The target is a putative ATP-dependent zinc protease domain-containing protein.

Target sequence: MTAKITVGWREWLSLPELGIEKVKAKIDTGARTSCIHALNIEEYEVDGEKWVKFITQPLQEDEETQVVCNAKVKKKKHVTSSGGQKELRYFIETTLHSGKYSWPIEITLTSRATMKFRMLLGRTAMENRIVVDPALSHLL

Starting nanobody (VHH), numbered sequentially along the chain: QLQLVESGGGLVQAGGSMRLSCAASGTGSYFFIGWHRQAPGKQRELVAKIANRAISYDDSVKGRFTISRDNTKNTVYLQMNSLKVEDTAVYYCAAITNDARPRRYWGQGTQVTVSS

All structures and binding effects described here are computed predictions, not measurements.

## Round 1: Phe31

Mutating the binder's phenylalanine 31 to leucine is predicted to destabilize the complex severely. In the starting design, this CDR1 ring rests against target Trp51 and Asn70. The variant cannot be placed reliably on the target, which suggests that a smaller aliphatic group is a poor substitute for the ring. The start remains the incumbent.

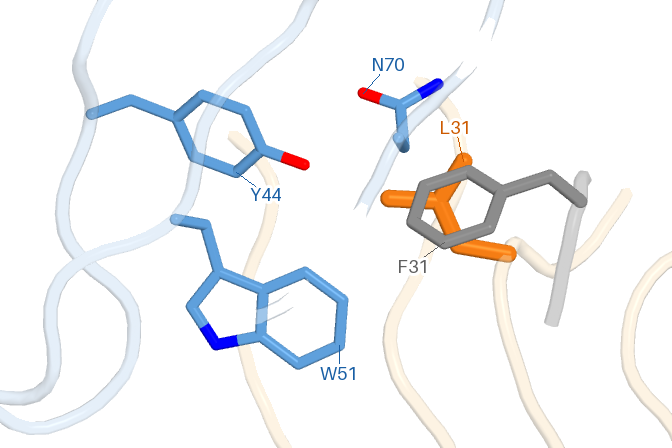
Phenylalanine 31 to leucine, with the old side chain in gray, the new one in orange, and target Tyr44, Trp51 and Asn70 in blue. Only one of the repeated predictions is pictured each time, with dashes for its possible hydrogen bonds; a bond that most other predictions lack is treated as absent in the text.

## Round 2: Pro102

Changing proline 102 to tryptophan, in CDR3, gives a design far inferior by the score. The proline lies against target Tyr44, whereas the variant has no dependable binding mode. The indole may be too large here, or the loop may need proline's rigidity.

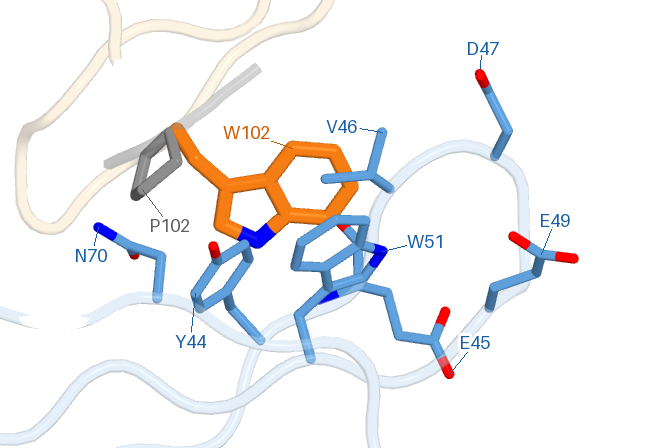
Proline 102 to tryptophan, laid onto the incumbent's pose near target Tyr44, Val46 and Trp51.

## Round 3: Asn98 and Pro102

Together, asparagine 98 to leucine and proline 102 to tyrosine are predicted to destabilize the complex greatly. Leucine's side chain cannot reproduce the hydrogen bond from Asn98 to target Asn70, and tyrosine replaces the compact ring beside target Tyr44. The new contacts are uncertain, and the loss cannot be assigned to either mutation alone.

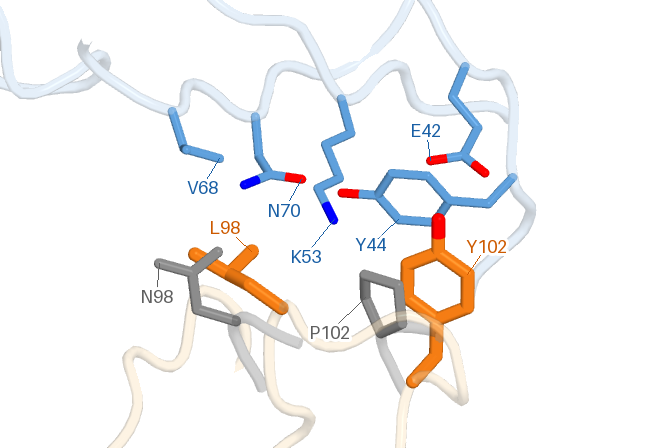
Asparagine 98 to leucine and proline 102 to tyrosine, near target Tyr44, Lys53 and Asn70.

## Round 4: Phe31

Phenylalanine 31 to tyrosine is far inferior to the incumbent by the score. The ring that meets target Trp51 and Asn70 gains only a hydroxyl, yet the modelled pose becomes unreliable. The site may lack room for that group, or a partner to offset its burial.

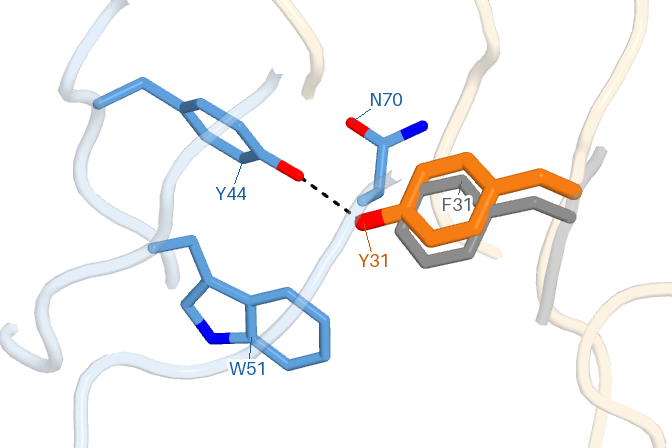
Phenylalanine 31 to tyrosine beside target Tyr44, Trp51 and Asn70.

## Round 5: Arg53

In CDR2, arginine 53 to threonine is predicted to stabilize the complex, and this variant becomes the incumbent. Arg53 lies against target Pro16 and Glu21, with a backbone-to-backbone hydrogen bond to the former and a salt bridge to the latter. Threonine only grazes Pro16.

Meanwhile, target Lys53 gains a hydrogen bond from binder Asn98 and packing from binder Pro102. The shorter residue may let the nanobody settle in a way that suits CDR3, outweighing the lost salt bridge.

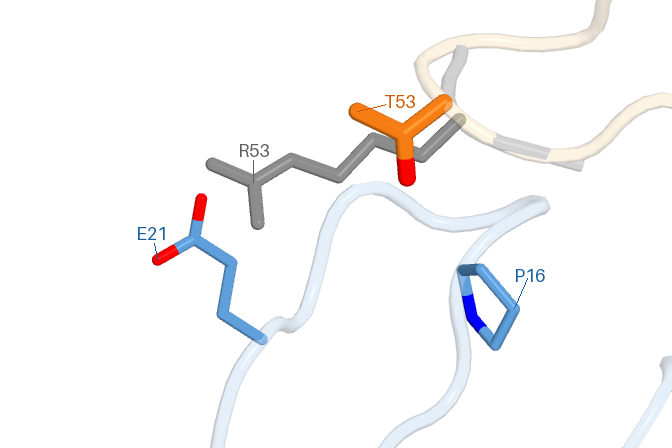
Arginine 53 to threonine beside target Pro16 and Glu21.

## Round 6: Ala54

A large predicted destabilization follows from changing alanine 54 to threonine. The alanine sits against target Pro16 and Glu17, in a helical stretch. With threonine no trustworthy pose emerges, perhaps because a branched side chain crowds a space suited to a methyl group.

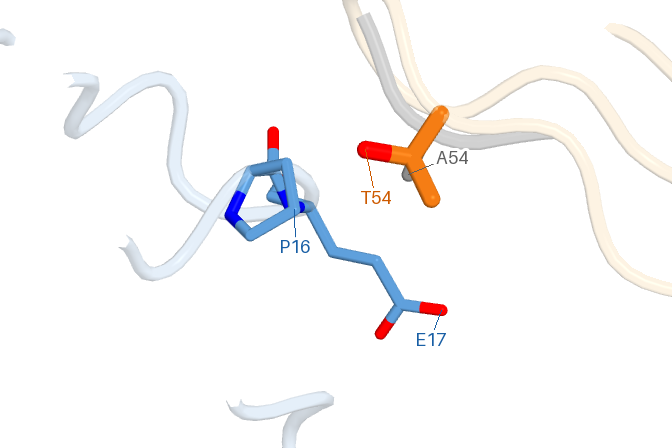
Alanine 54 to threonine next to target Pro16 and Glu17.

## Round 7: Thr53 and Asn98

Pairing threonine 53 to tryptophan with asparagine 98 to aspartate is inferior by the score. Tryptophan reaches well beyond threonine, covering target Pro16, Gly19, Ile20 and Glu21. Aspartate, however, loses the hydrogen bonds to target Lys53 and Asn70, only brushing those residues and Val68, and binder Pro102 loses its contact with Lys53. The CDR3 losses may outweigh the added packing, though this round does not separate the mutations.

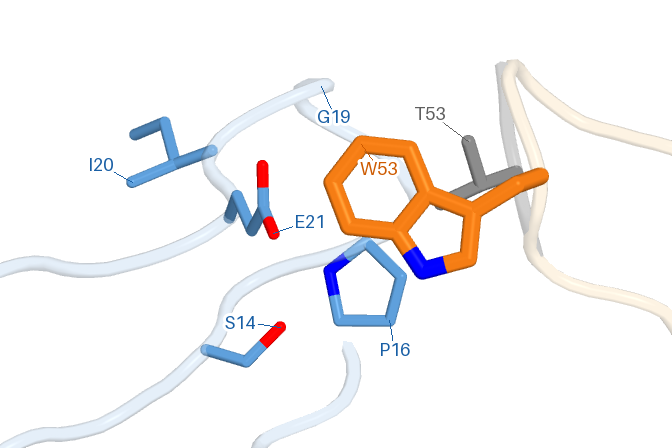
Threonine 53 to tryptophan among target Pro16, Gly19, Ile20 and Glu21.

## Round 8: Asn98

Asparagine 98 to phenylalanine is predicted to destabilize the complex sharply. An amide that hydrogen-bonds to target Lys53 and Asn70 gives way to a bulky ring that cannot, and the binder's placement becomes uncertain. This polar patch probably needs a polar partner.

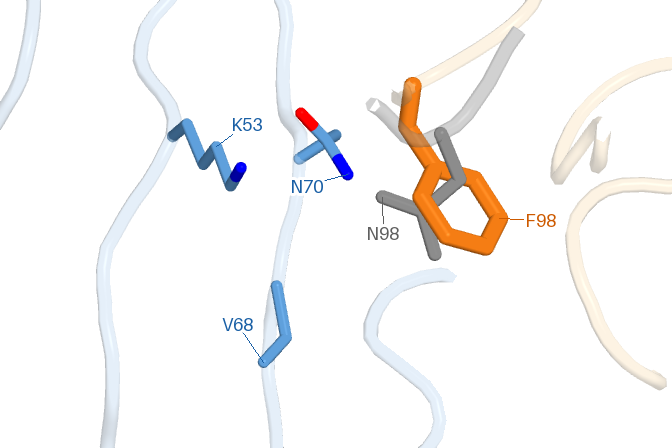
Asparagine 98 to phenylalanine near target Lys53, Val68 and Asn70.

## Round 9: Ile96

By the score, isoleucine 96 to leucine is inferior to the incumbent. Either isomer fits against target Val46 and Trp51, but with leucine, target Lys53 loses its hydrogen bond to binder Asn98 and its packing with Pro102. Moving the side chain's branch point may shift the rest of CDR3.

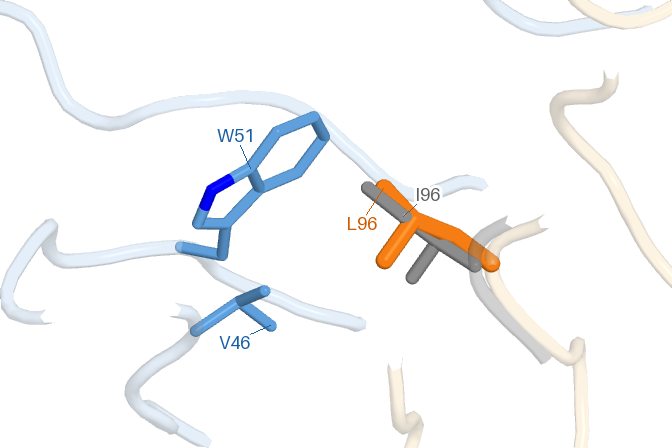
Isoleucine 96 to leucine beside target Val46 and Trp51.

## Round 10: Asn98

Changing asparagine 98 to serine is predicted to destabilize the complex. Serine only skims target Lys53, and the hydrogen bonds to it and Asn70 disappear. New packing between binder Arg104 and target Asp47 does not compensate. Polarity alone seems insufficient without the amide's reach and geometry.

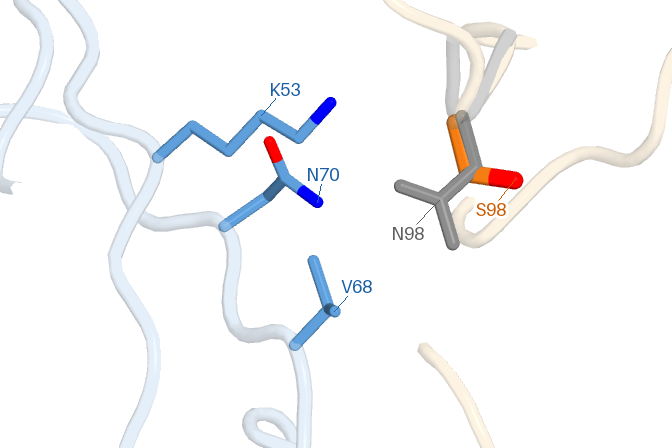
Asparagine 98 to serine near target Lys53, Val68 and Asn70.

## Round 11: Arg104

Arginine 104 to histidine, in CDR3, proves far inferior by the score. Arginine lies along target Val46 and forms a salt bridge with Asp47. Histidine contacts the same residues but offers Asp47 a hydrogen bond instead, while binder Asn98 and Pro102 lose their hold on target Lys53. A shorter, mostly neutral side chain probably anchors the loop less well.

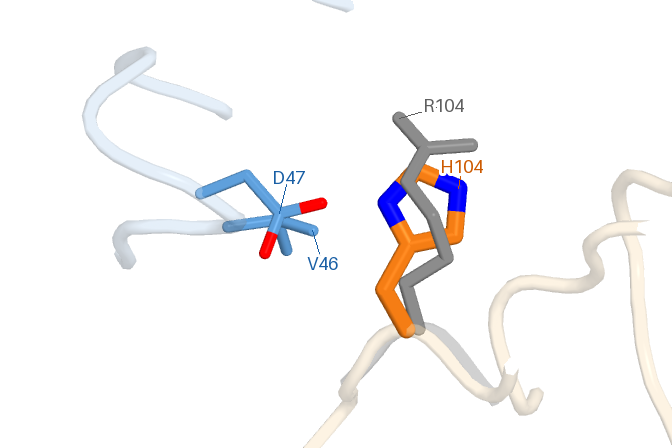
Arginine 104 to histidine with target Val46 and Asp47.

## Round 12: Ala51

Mutating alanine 51 to valine gives a design that is superior by the score and becomes the incumbent, with Thr53 retained. Before and after, this CDR2 position touches target Glu17, so the contacts do not explain the gain. Valine may simply fill the space better.

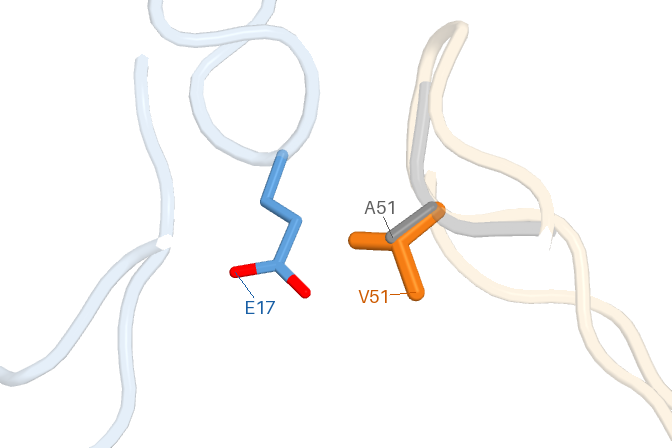
Alanine 51 to valine next to target Glu17.

## Round 13: Phe31

Phenylalanine 31 to arginine is predicted to destabilize the complex heavily. A flexible, charged chain replaces the ring against target Trp51 and Asn70, leaving no credible pose. Taken with leucine and tyrosine, this suggests a need for phenylalanine's particular shape and nonpolar character.

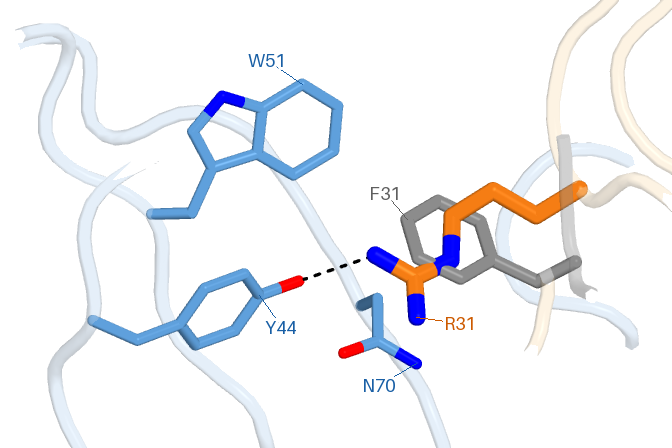
Phenylalanine 31 to arginine beside target Tyr44, Trp51 and Asn70.

## Round 14: Ile96

Isoleucine 96 to asparagine leaves the score essentially unchanged, so the incumbent stays. Packing against target Val46 and Trp51 fades to a light touch, and binder Asn98 loses its hydrogen bond to target Lys53. The contacts do not explain why asparagine is tolerated when leucine is not, but hydrophobicity alone does not appear to govern this position.

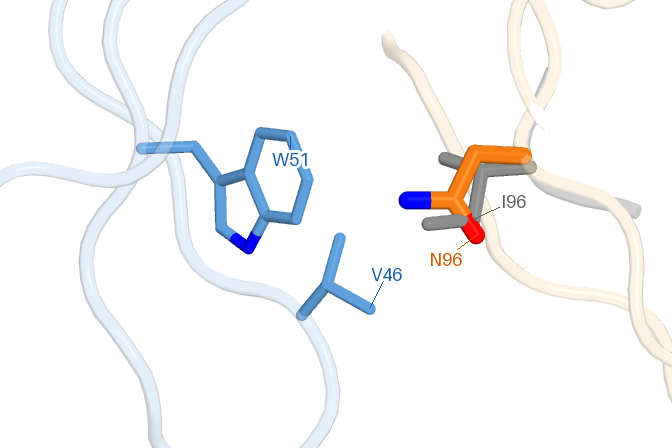
Isoleucine 96 to asparagine beside target Val46 and Trp51.

## Round 15: Gly28 and Ile33

Combined, glycine 28 to serine and isoleucine 33 to valine are predicted to stabilize the complex, and both are kept. Neither CDR1 position makes a persistent target contact, before or after. An indirect effect on the loop carrying Phe31 is possible, but neither mutation can be credited individually.

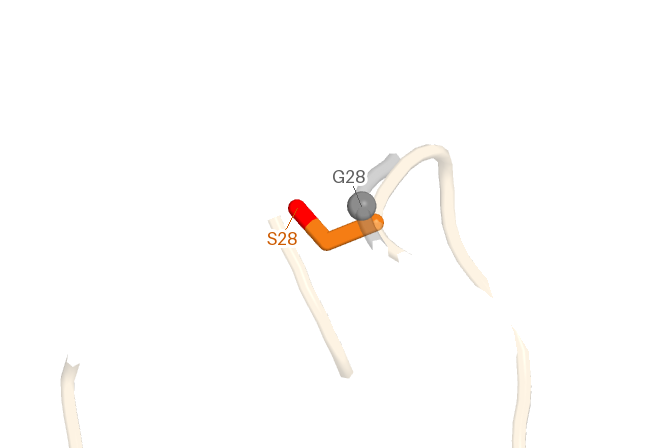
Glycine 28 to serine, with no target residue close enough to be drawn.

## The final design

The best design overall is the round 15 variant: QLQLVESGGGLVQAGGSMRLSCAASGTSSYFFVGWHRQAPGKQRELVAKIVNTAISYDDSVKGRFTISRDNTKNTVYLQMNSLKVEDTAVYYCAAITNDARPRRYWGQGTQVTVSS

It carries glycine 28 to serine, isoleucine 33 to valine, alanine 51 to valine and arginine 53 to threonine. It is far superior to the start by the score, and its interface is predicted with confidence.

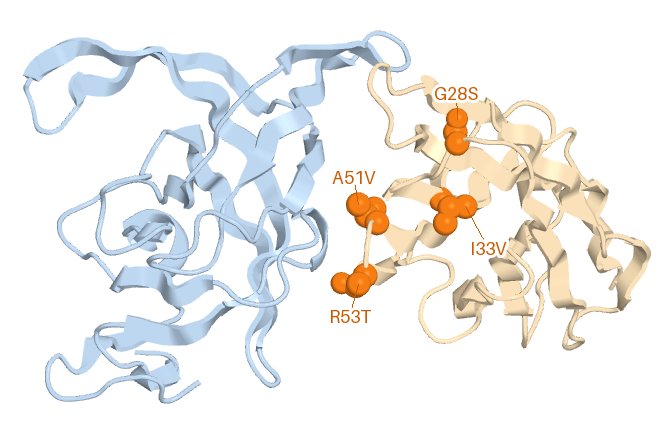
The whole final complex, with the target pale blue, the binder pale orange and the side chains that differ from the start as orange spheres.

## What this target wants

The predictions favor a binder that meets the target's strands with closely matched side chains: phenylalanine at 31 against target Trp51 and Asn70, asparagine at 98 hydrogen-bonding to Lys53 and Asn70, proline at 102 against Tyr44 and Lys53, and arginine at 104 lying along Val46 and pairing with Asp47. The backbone of binder Asp99 also hydrogen-bonds to target Lys53. Position 96 accepts isoleucine or asparagine more readily than leucine.

At the target's helical Pro16 and Glu17, the predictions favor compact CDR2 residues: valine at 51, threonine at 53 and alanine at 54. Binder Asn52, never varied, hydrogen-bonds to the backbone of target Glu17. Away from direct contact, binder Ser28 and Val33 are favored as a pair.

The predictions argue against replacing Phe31, enlarging Ala54, putting aromatic rings at 98 or 102, shortening Asn98, or giving up the salt bridge at 104.